# Fitting a minibinder to the helices of septicolysin

The surface this binder covered was a patch of helices on the bacterial protein septicolysin, where leucines and an exposed tryptophan lay among polar and charged side chains. The binder, 74 residues long, met it mainly with its first helix and its C-terminal tail.

Target sequence: MKLAEALLLRADLNKKLASLRERINRNAIVQEGETPKEKVEDLLAEATSALEEQQKLVRTINTANESTRLADGRLLADVLALRDTLIARHSLLTATIAATHKDVDRYSQREIKWIAQIDVANLQKQADDLSRKIREVNVTVQAANWQIEI

Starting binder: MRFEDLSPAEQEEAIAFNLRLAGIPAEERRRSGGVSRLLARDAPDLYRRLRARAADLSPEEFDEALERFFLIPN

Predicted structure:
Amino acid sequence: MKLAEALLLRADLNKKLASLRERINRNAIVQEGETPKEKVEDLLAEATSALEEQQKLVRTINTANESTRLADGRLLADVLALRDTLIARHSLLTATIAATHKDVDRYSQREIKWIAQIDVANLQKQADDLSRKIREVNVTVQAANWQIEI
Amino acid sequence: MRFEDLSPAEQEEAIAFNLRLAGIPAEERRRSGGVSRLLARDAPDLYRRLRARAADLSPEEFDEALERFFLIPN
Repeated sequence: MKLAEALLLRADLNKKLASLRERINRNAIVQEGETPKEKVEDLLAEATSALEEQQKLVRTINTANESTRLADGRLLADVLALRDTLIARHSLLTATIAATHKDVDRYSQREIKWIAQIDVANLQKQADDLSRKIREVNVTVQAANWQIEI
Repeated sequence: MRFEDLSPAEQEEAIAFNLRLAGIPAEERRRSGGVSRLLARDAPDLYRRLRARAADLSPEEFDEALERFFLIPN
């Protein structure tokens, strides 16, 4: 089984659990004289079994991420950490740039001006470079997901 | 919708689309109308076959199913 297939199974299991939680909520109590459409005991048994399956699947995925090296020698877990850091740095730069737009239109009639404390054009270039790196890493990760056997 | 239920040719198309999708920033993907619109544009035959297999899903449900299927988080 490919790592990507295990990740898809994890997503399906999360959806199953969300559905089971909603079905339990709808059937947990009924008005006097009514019967629930589904037995909560049966739904709980299904949810418990799905949680046990999820535990095994998450362990398998984590082991693969921590033990697999890509063709270039990098550990998959390290590439995933790099991707998360690149995304966080991109978000930091875009939020910093956005903060410089705060009040220009609101204070156009005032004599007091707001002065940006950063070089917006330079930060935008850095953010664009980060966006390119994130795209490259995302492609690398998805290719690895389809190549790794577990 | 399961990957294992696809033909070998459809599996190859799905993998190719997933790899292209990984190269698109999330914000650009959202502006383009999401995974469903991009699949219909870039792999129309695969889109049509998947739509037919999921005929019981509303358009919104189908769009969600495509996102779960093609946005594979690791």

All the structures and outcomes we will look at were computed, and none was verified by experiment. Each candidate was made from the best design up to that point, the working design, and compared with it.

## L19I + R68A

We began with binder L19, which lay against target Q142 and A143, and binder R68, which sat beside target K15. By the model's reckoning, the candidate was a stronger binder, and it became the working design. I19 reached target W146 as well, while A68 only grazed target L8. Better packing or relief from two neighboring positive charges could each explain the gain.

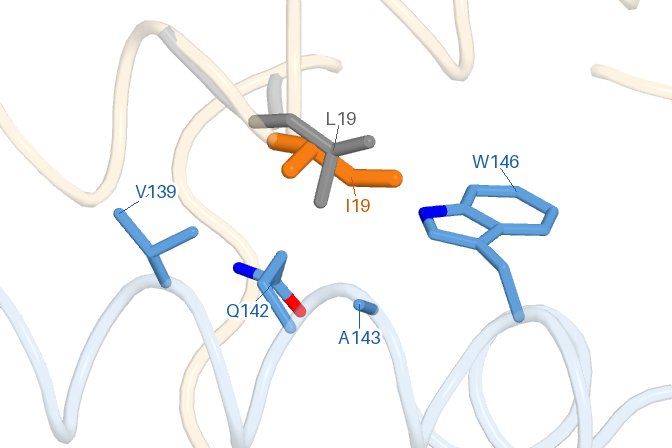
L19I is shown with target V139, Q142, A143 and W146, with the old side chain gray, the new orange and target residues blue. Here and below, any dashes link polar atoms that lie close in one sampled model; some don't hold up in repeat predictions, and the text doesn't count them.

## N18R

Binder N18 touched target Q142 and hydrogen-bonded to W146. Set against the working design, the candidate's predicted binding was far worse. The model could not place it reliably, perhaps because arginine was too long for this spot.

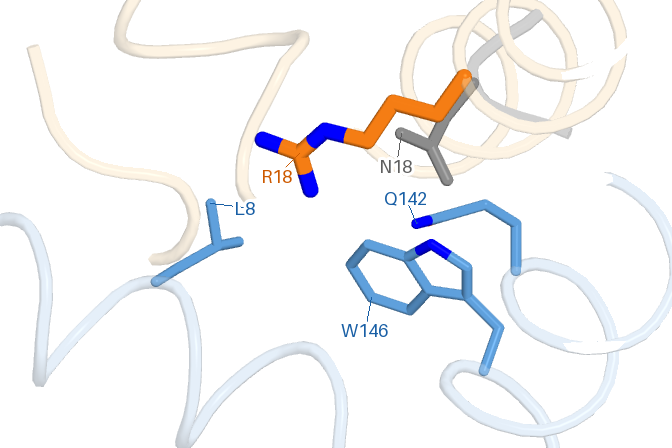
N18R is shown with target L8, Q142 and W146.

## I15L + I19F

Binder I15 rested on target W146, and I19 on Q142, A143 and W146. Given these mutations, the candidate was expected to fall far short of the working design. No dependable complex emerged. Both replacements were hydrophobic, so shape probably mattered, at either position or both.

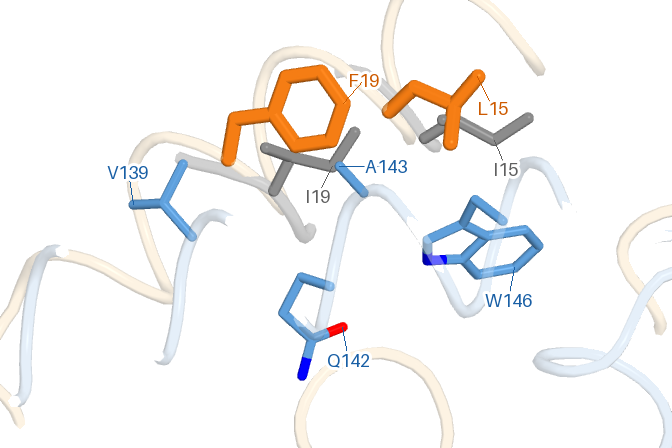
I19F and I15L appear with target V139, Q142, A143 and W146.

## I19V + I72M + P73M

Along with I19, this candidate changed the binder's tail. There I72 lay on target L7 and L8, and the backbones of I72 and P73 bonded to target Q142 and R10, respectively. With these mutations included, the binder was predicted to underperform badly. Its position was uncertain; a loosened tail or lost packing at 19 may have been responsible.

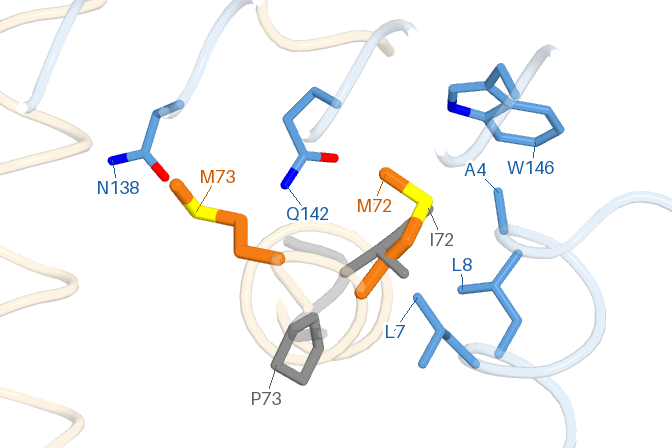
I72M and P73M appear with target L7, L8, Q142 and W146.

## N18S

We returned to binder N18, next to target Q142 and W146. The model reckoned serine the stronger binder, and this became the working design. S18 hydrogen-bonded to both target residues, and the backbone bond to Q142 passed from binder I72 to F70. A shorter polar side chain plausibly let the helix settle more comfortably.

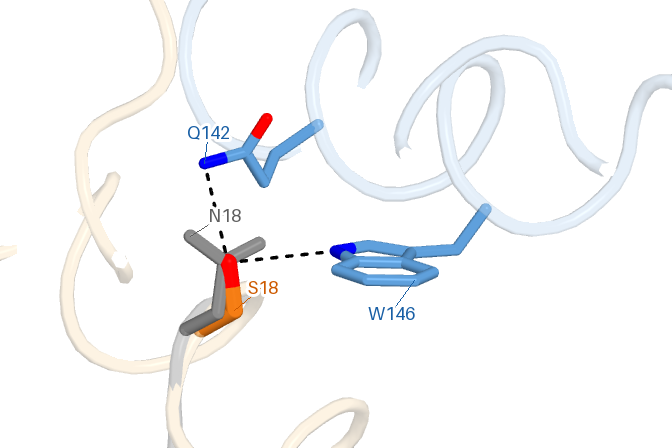
N18S is shown with target Q142 and W146.

## F3Q + A68M

Binder F3 leaned on target E5 and W146, while A68 just brushed target L8. Predicted binding was judged worse than the working design's. Q3 kept only W146, and M68 reached target K15. Losing the ring or adding bulk beside that lysine could have been the cost.

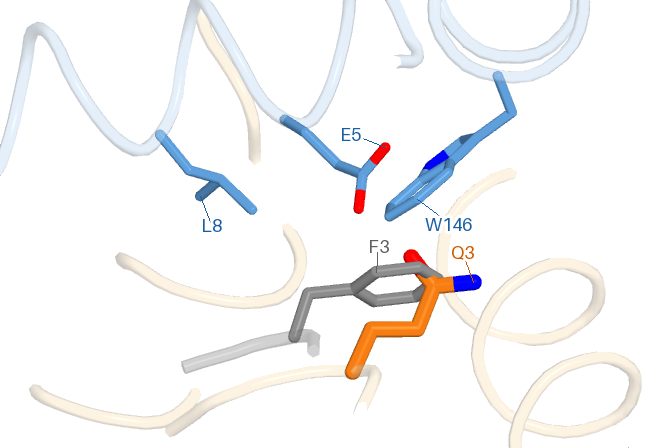
F3Q is shown with target E5, L8 and W146.

## G23Q + P25Q

Binder G23 skimmed target R135 and V139, and P25 rested against R135. The candidate was expected to fall well below the working design, and it had no trustworthy placement. Glycine leaves room and proline stiffens a loop, and glutamine may have failed to replace either property.

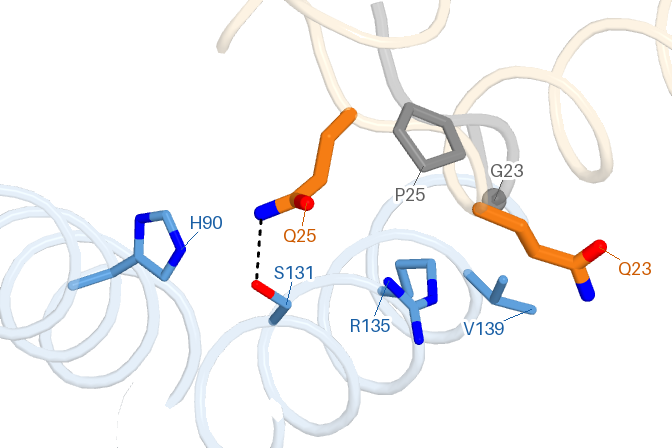
P25Q and G23Q appear with target H90, S131, R135 and V139.

## F3N + S18D + F69Y

Binder F3 touched target E5 and W146, S18 bonded to target Q142 and W146, and F69 lay on target L8. Carrying all three mutations, the binder was predicted to trail the working design. Yet N3 bonded to E5, D18 kept both bonds, and binder R2 formed a salt bridge with target D12. Those polar contacts may not have repaid the losses, which included binder I19 and F70 parting from Q142, and binder I72 from W146.

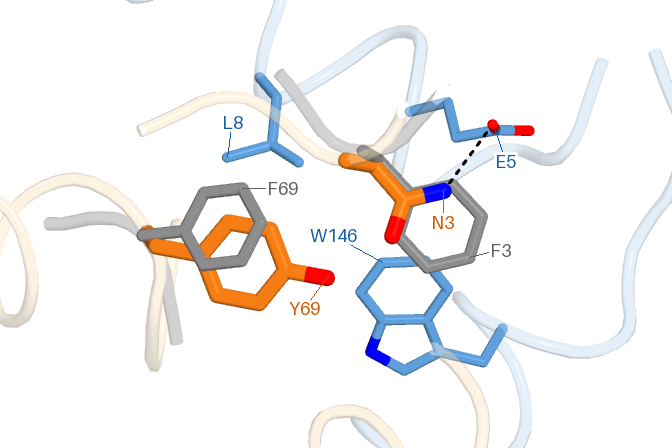
F3N and F69Y appear with target E5, L8 and W146.

## A22W

Binder A22, on the first helix, sat against target N138 and Q142. In the model, tryptophan made a weaker binder. It added a hydrogen bond to Q142, but binder S18 and I72 lost interactions with target W146, and binder F70 lost its bond to Q142. The large ring probably displaced its neighbors.

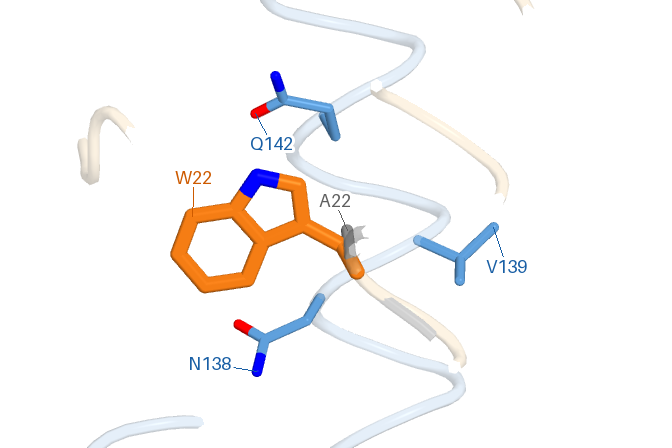
A22W is shown with target N138, V139 and Q142.

## I19S + A22L + N74D

Binder I19 and A22 both met target Q142. The binder's last residue, N74, nestled against target L7 and L80 and bonded to N65, N145 and, through its backbone, R83. Computed binding was judged far worse, with no reliable arrangement of the two chains. Lost packing, crowding and a charge beside leucines were all possible causes.

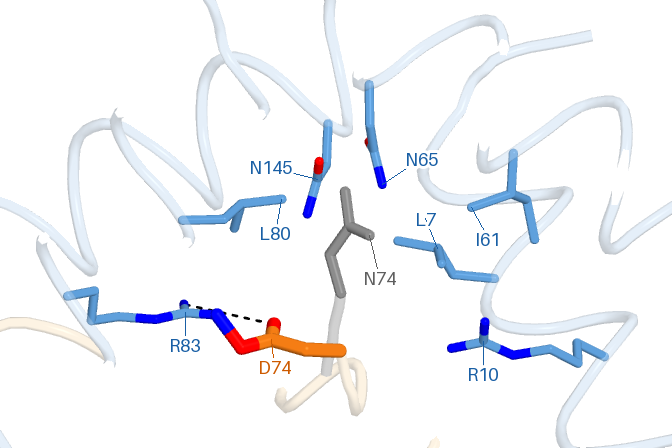
N74D is shown with target L7, R10, I61, N65, L80, R83 and N145.

## F69L

Binder F69, in the last helix, pressed on target L8. Given leucine, the candidate was expected to surpass the working design, and it took over that role. L69 hardly reached L8, but binder F3 now did, while binder S18 lost its bond to target W146. Removing the ring may have made room, though the contacts did not clearly explain the gain.

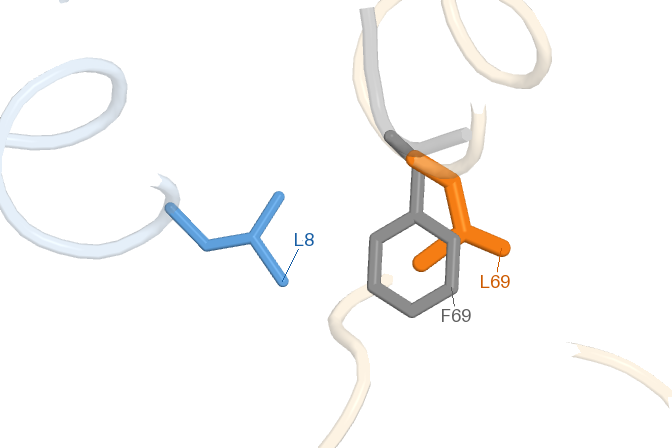
F69L is shown with target L8.

## I19A

Binder I19 now spanned target Q142, A143 and W146. With alanine there, the binder was predicted to do far worse than the working design. It could not be docked with any certainty. This single mutation suggested that the interface depended on a substantial hydrophobic side chain at 19.

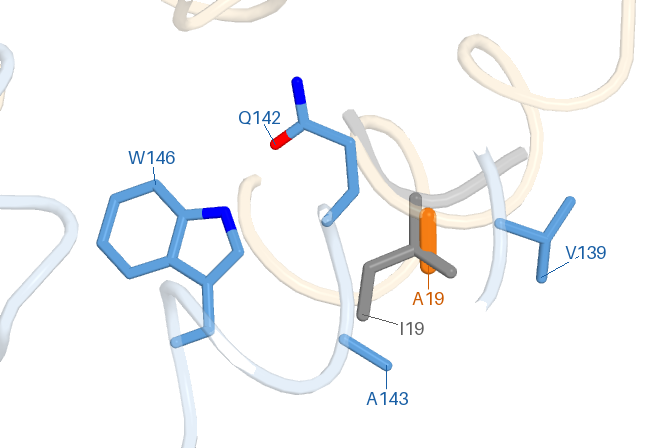
I19A is shown with target V139, Q142, A143 and W146.

## R2Q

Binder R2 made only glancing contact with target D12. By the model's estimate, glutamine gave a weaker binder. Q2 had no lasting contact with the target, so a loose attraction between opposite charges may have been lost.

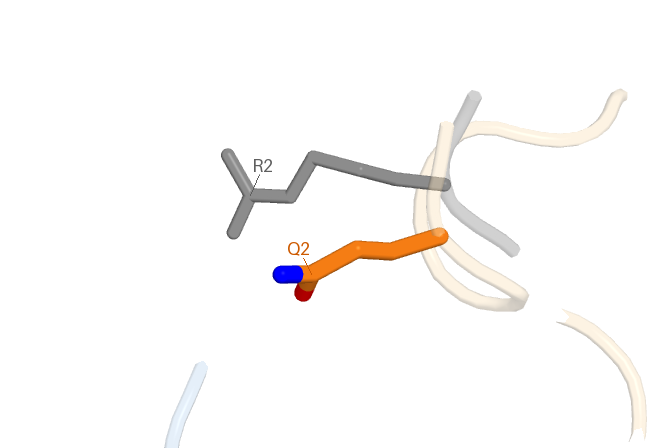
R2Q is shown with the old binder laid onto the new pose, and no target residue is near enough to draw.

## R2N + A68N

Binder R2 and A68 lightly brushed target D12 and L8, respectively. Predicted binding came out far below the working design's. N68 met target K15, while binder F3, I19 and N74 lost contacts with target L8, W146 and N65, in that order. Mutations at the edge had apparently unsettled the center, though neither could be blamed alone.

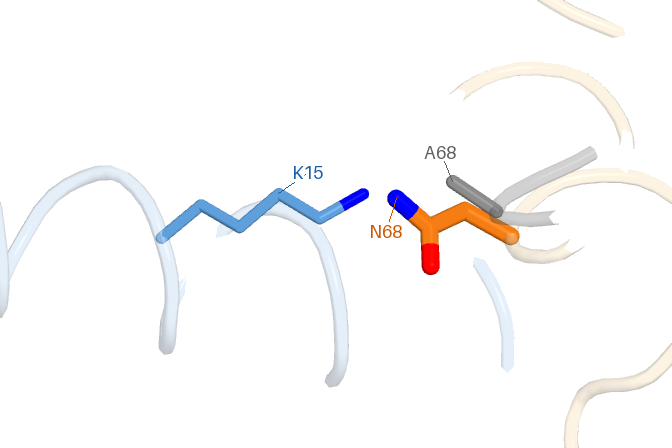
A68N is shown with target K15.

## F3H + L38I + A54N

Binder F3 touched target E5, L8 and W146, whereas L38 and A54 had no sustained target contact. The candidate was expected to outdo the working design, so all three mutations were kept. H3 touched only W146, binder I19 lost that contact, and I38 and N54 stayed off the interface. The contacts did not explain the improvement.

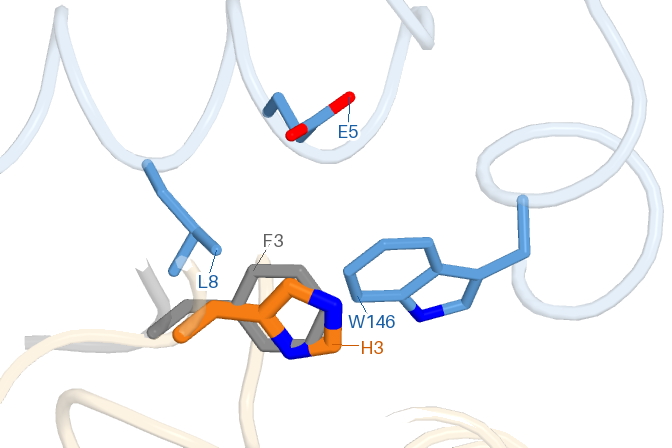
F3H is shown with target E5, L8 and W146.

## I15M + A22S

Binder I15 lay on target W146, and A22 on target N138 and Q142. With this pair, the binder was predicted to underperform the working design. M15 kept W146, and S22 added a bond to the backbone of N138, but binder F70 lost its bond to Q142. Methionine's flexibility or serine's polarity may have suited the close packing less well.

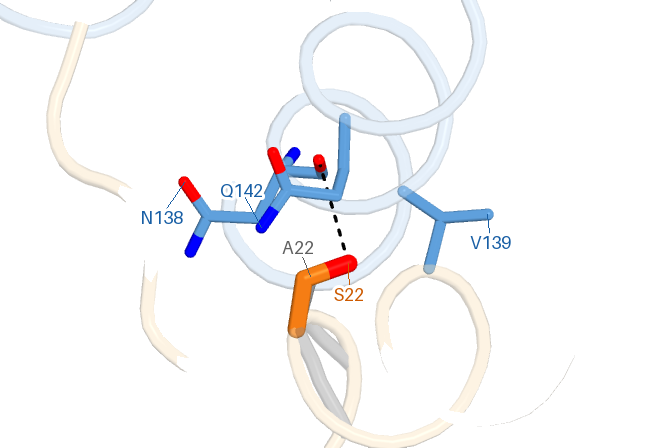
A22S is shown with target N138, V139 and Q142.

## I15Y + G23R + F70L

Binder I15 touched target W146, G23 grazed target R135 and V139, and the backbone of F70 bonded to target Q142. The model reckoned this a much weaker binder and found no convincing complex. Extra bulk at 15, an arginine facing R135, or altered support for the tail could each have contributed.

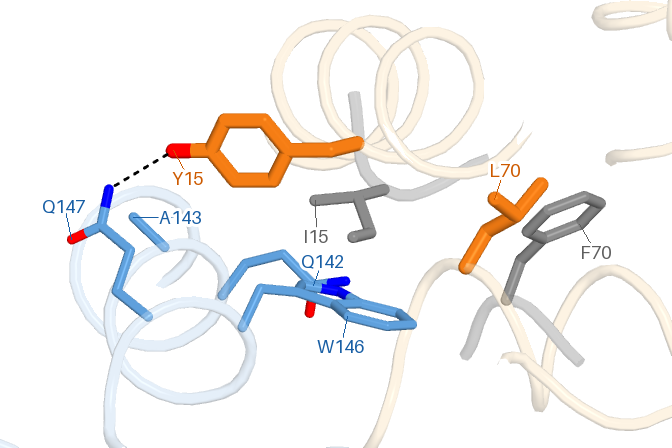
I15Y and F70L appear with target Q142, A143, W146 and Q147.

## The final design

The best design overall carried F3H + N18S + L19I + L38I + A54N + R68A + F69L. It was predicted to bind far better than the starting binder, with a confidently modelled interface.

Final binder: MRHEDLSPAEQEEAIAFSIRLAGIPAEERRRSGGVSRILARDAPDLYRRLRARNADLSPEEFDEALEALFLIPN

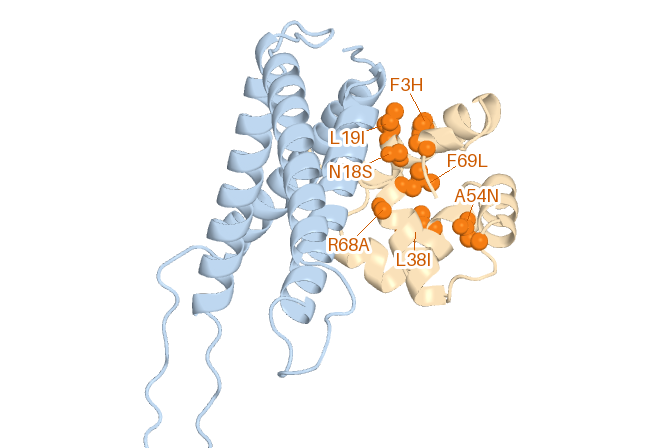
The whole final complex is shown with the target pale blue, the binder pale orange and the side chains that differ from the start as orange spheres.

## What this target wanted

The predictions favored a close fit around target Q142 and W146. On the binder's first helix, that meant isoleucine at 15 and 19, a small polar serine at 18 and a compact alanine at 22, with G23 and P25 retained near target R135. In the tail, the favored design kept hydrophobic I72 on target L7, L8, Q142 and W146, backbone bonds from F70 and P73, and neutral N74 bonding to target N65, N145 and R83. These tail residues were only ever changed alongside others, so their separate worth remained uncertain.

Around the edge, the predictions favored a positive charge at binder position 2 and leucine over phenylalanine at 69. Histidine at 3 and alanine at 68 also belonged to the best design, though neither was tested alone. They argued against arginine at 18, tryptophan at 22 and shrinking 19 to alanine. They also cautioned against chasing hydrogen bonds, since several candidates gained one and were still predicted to bind less well.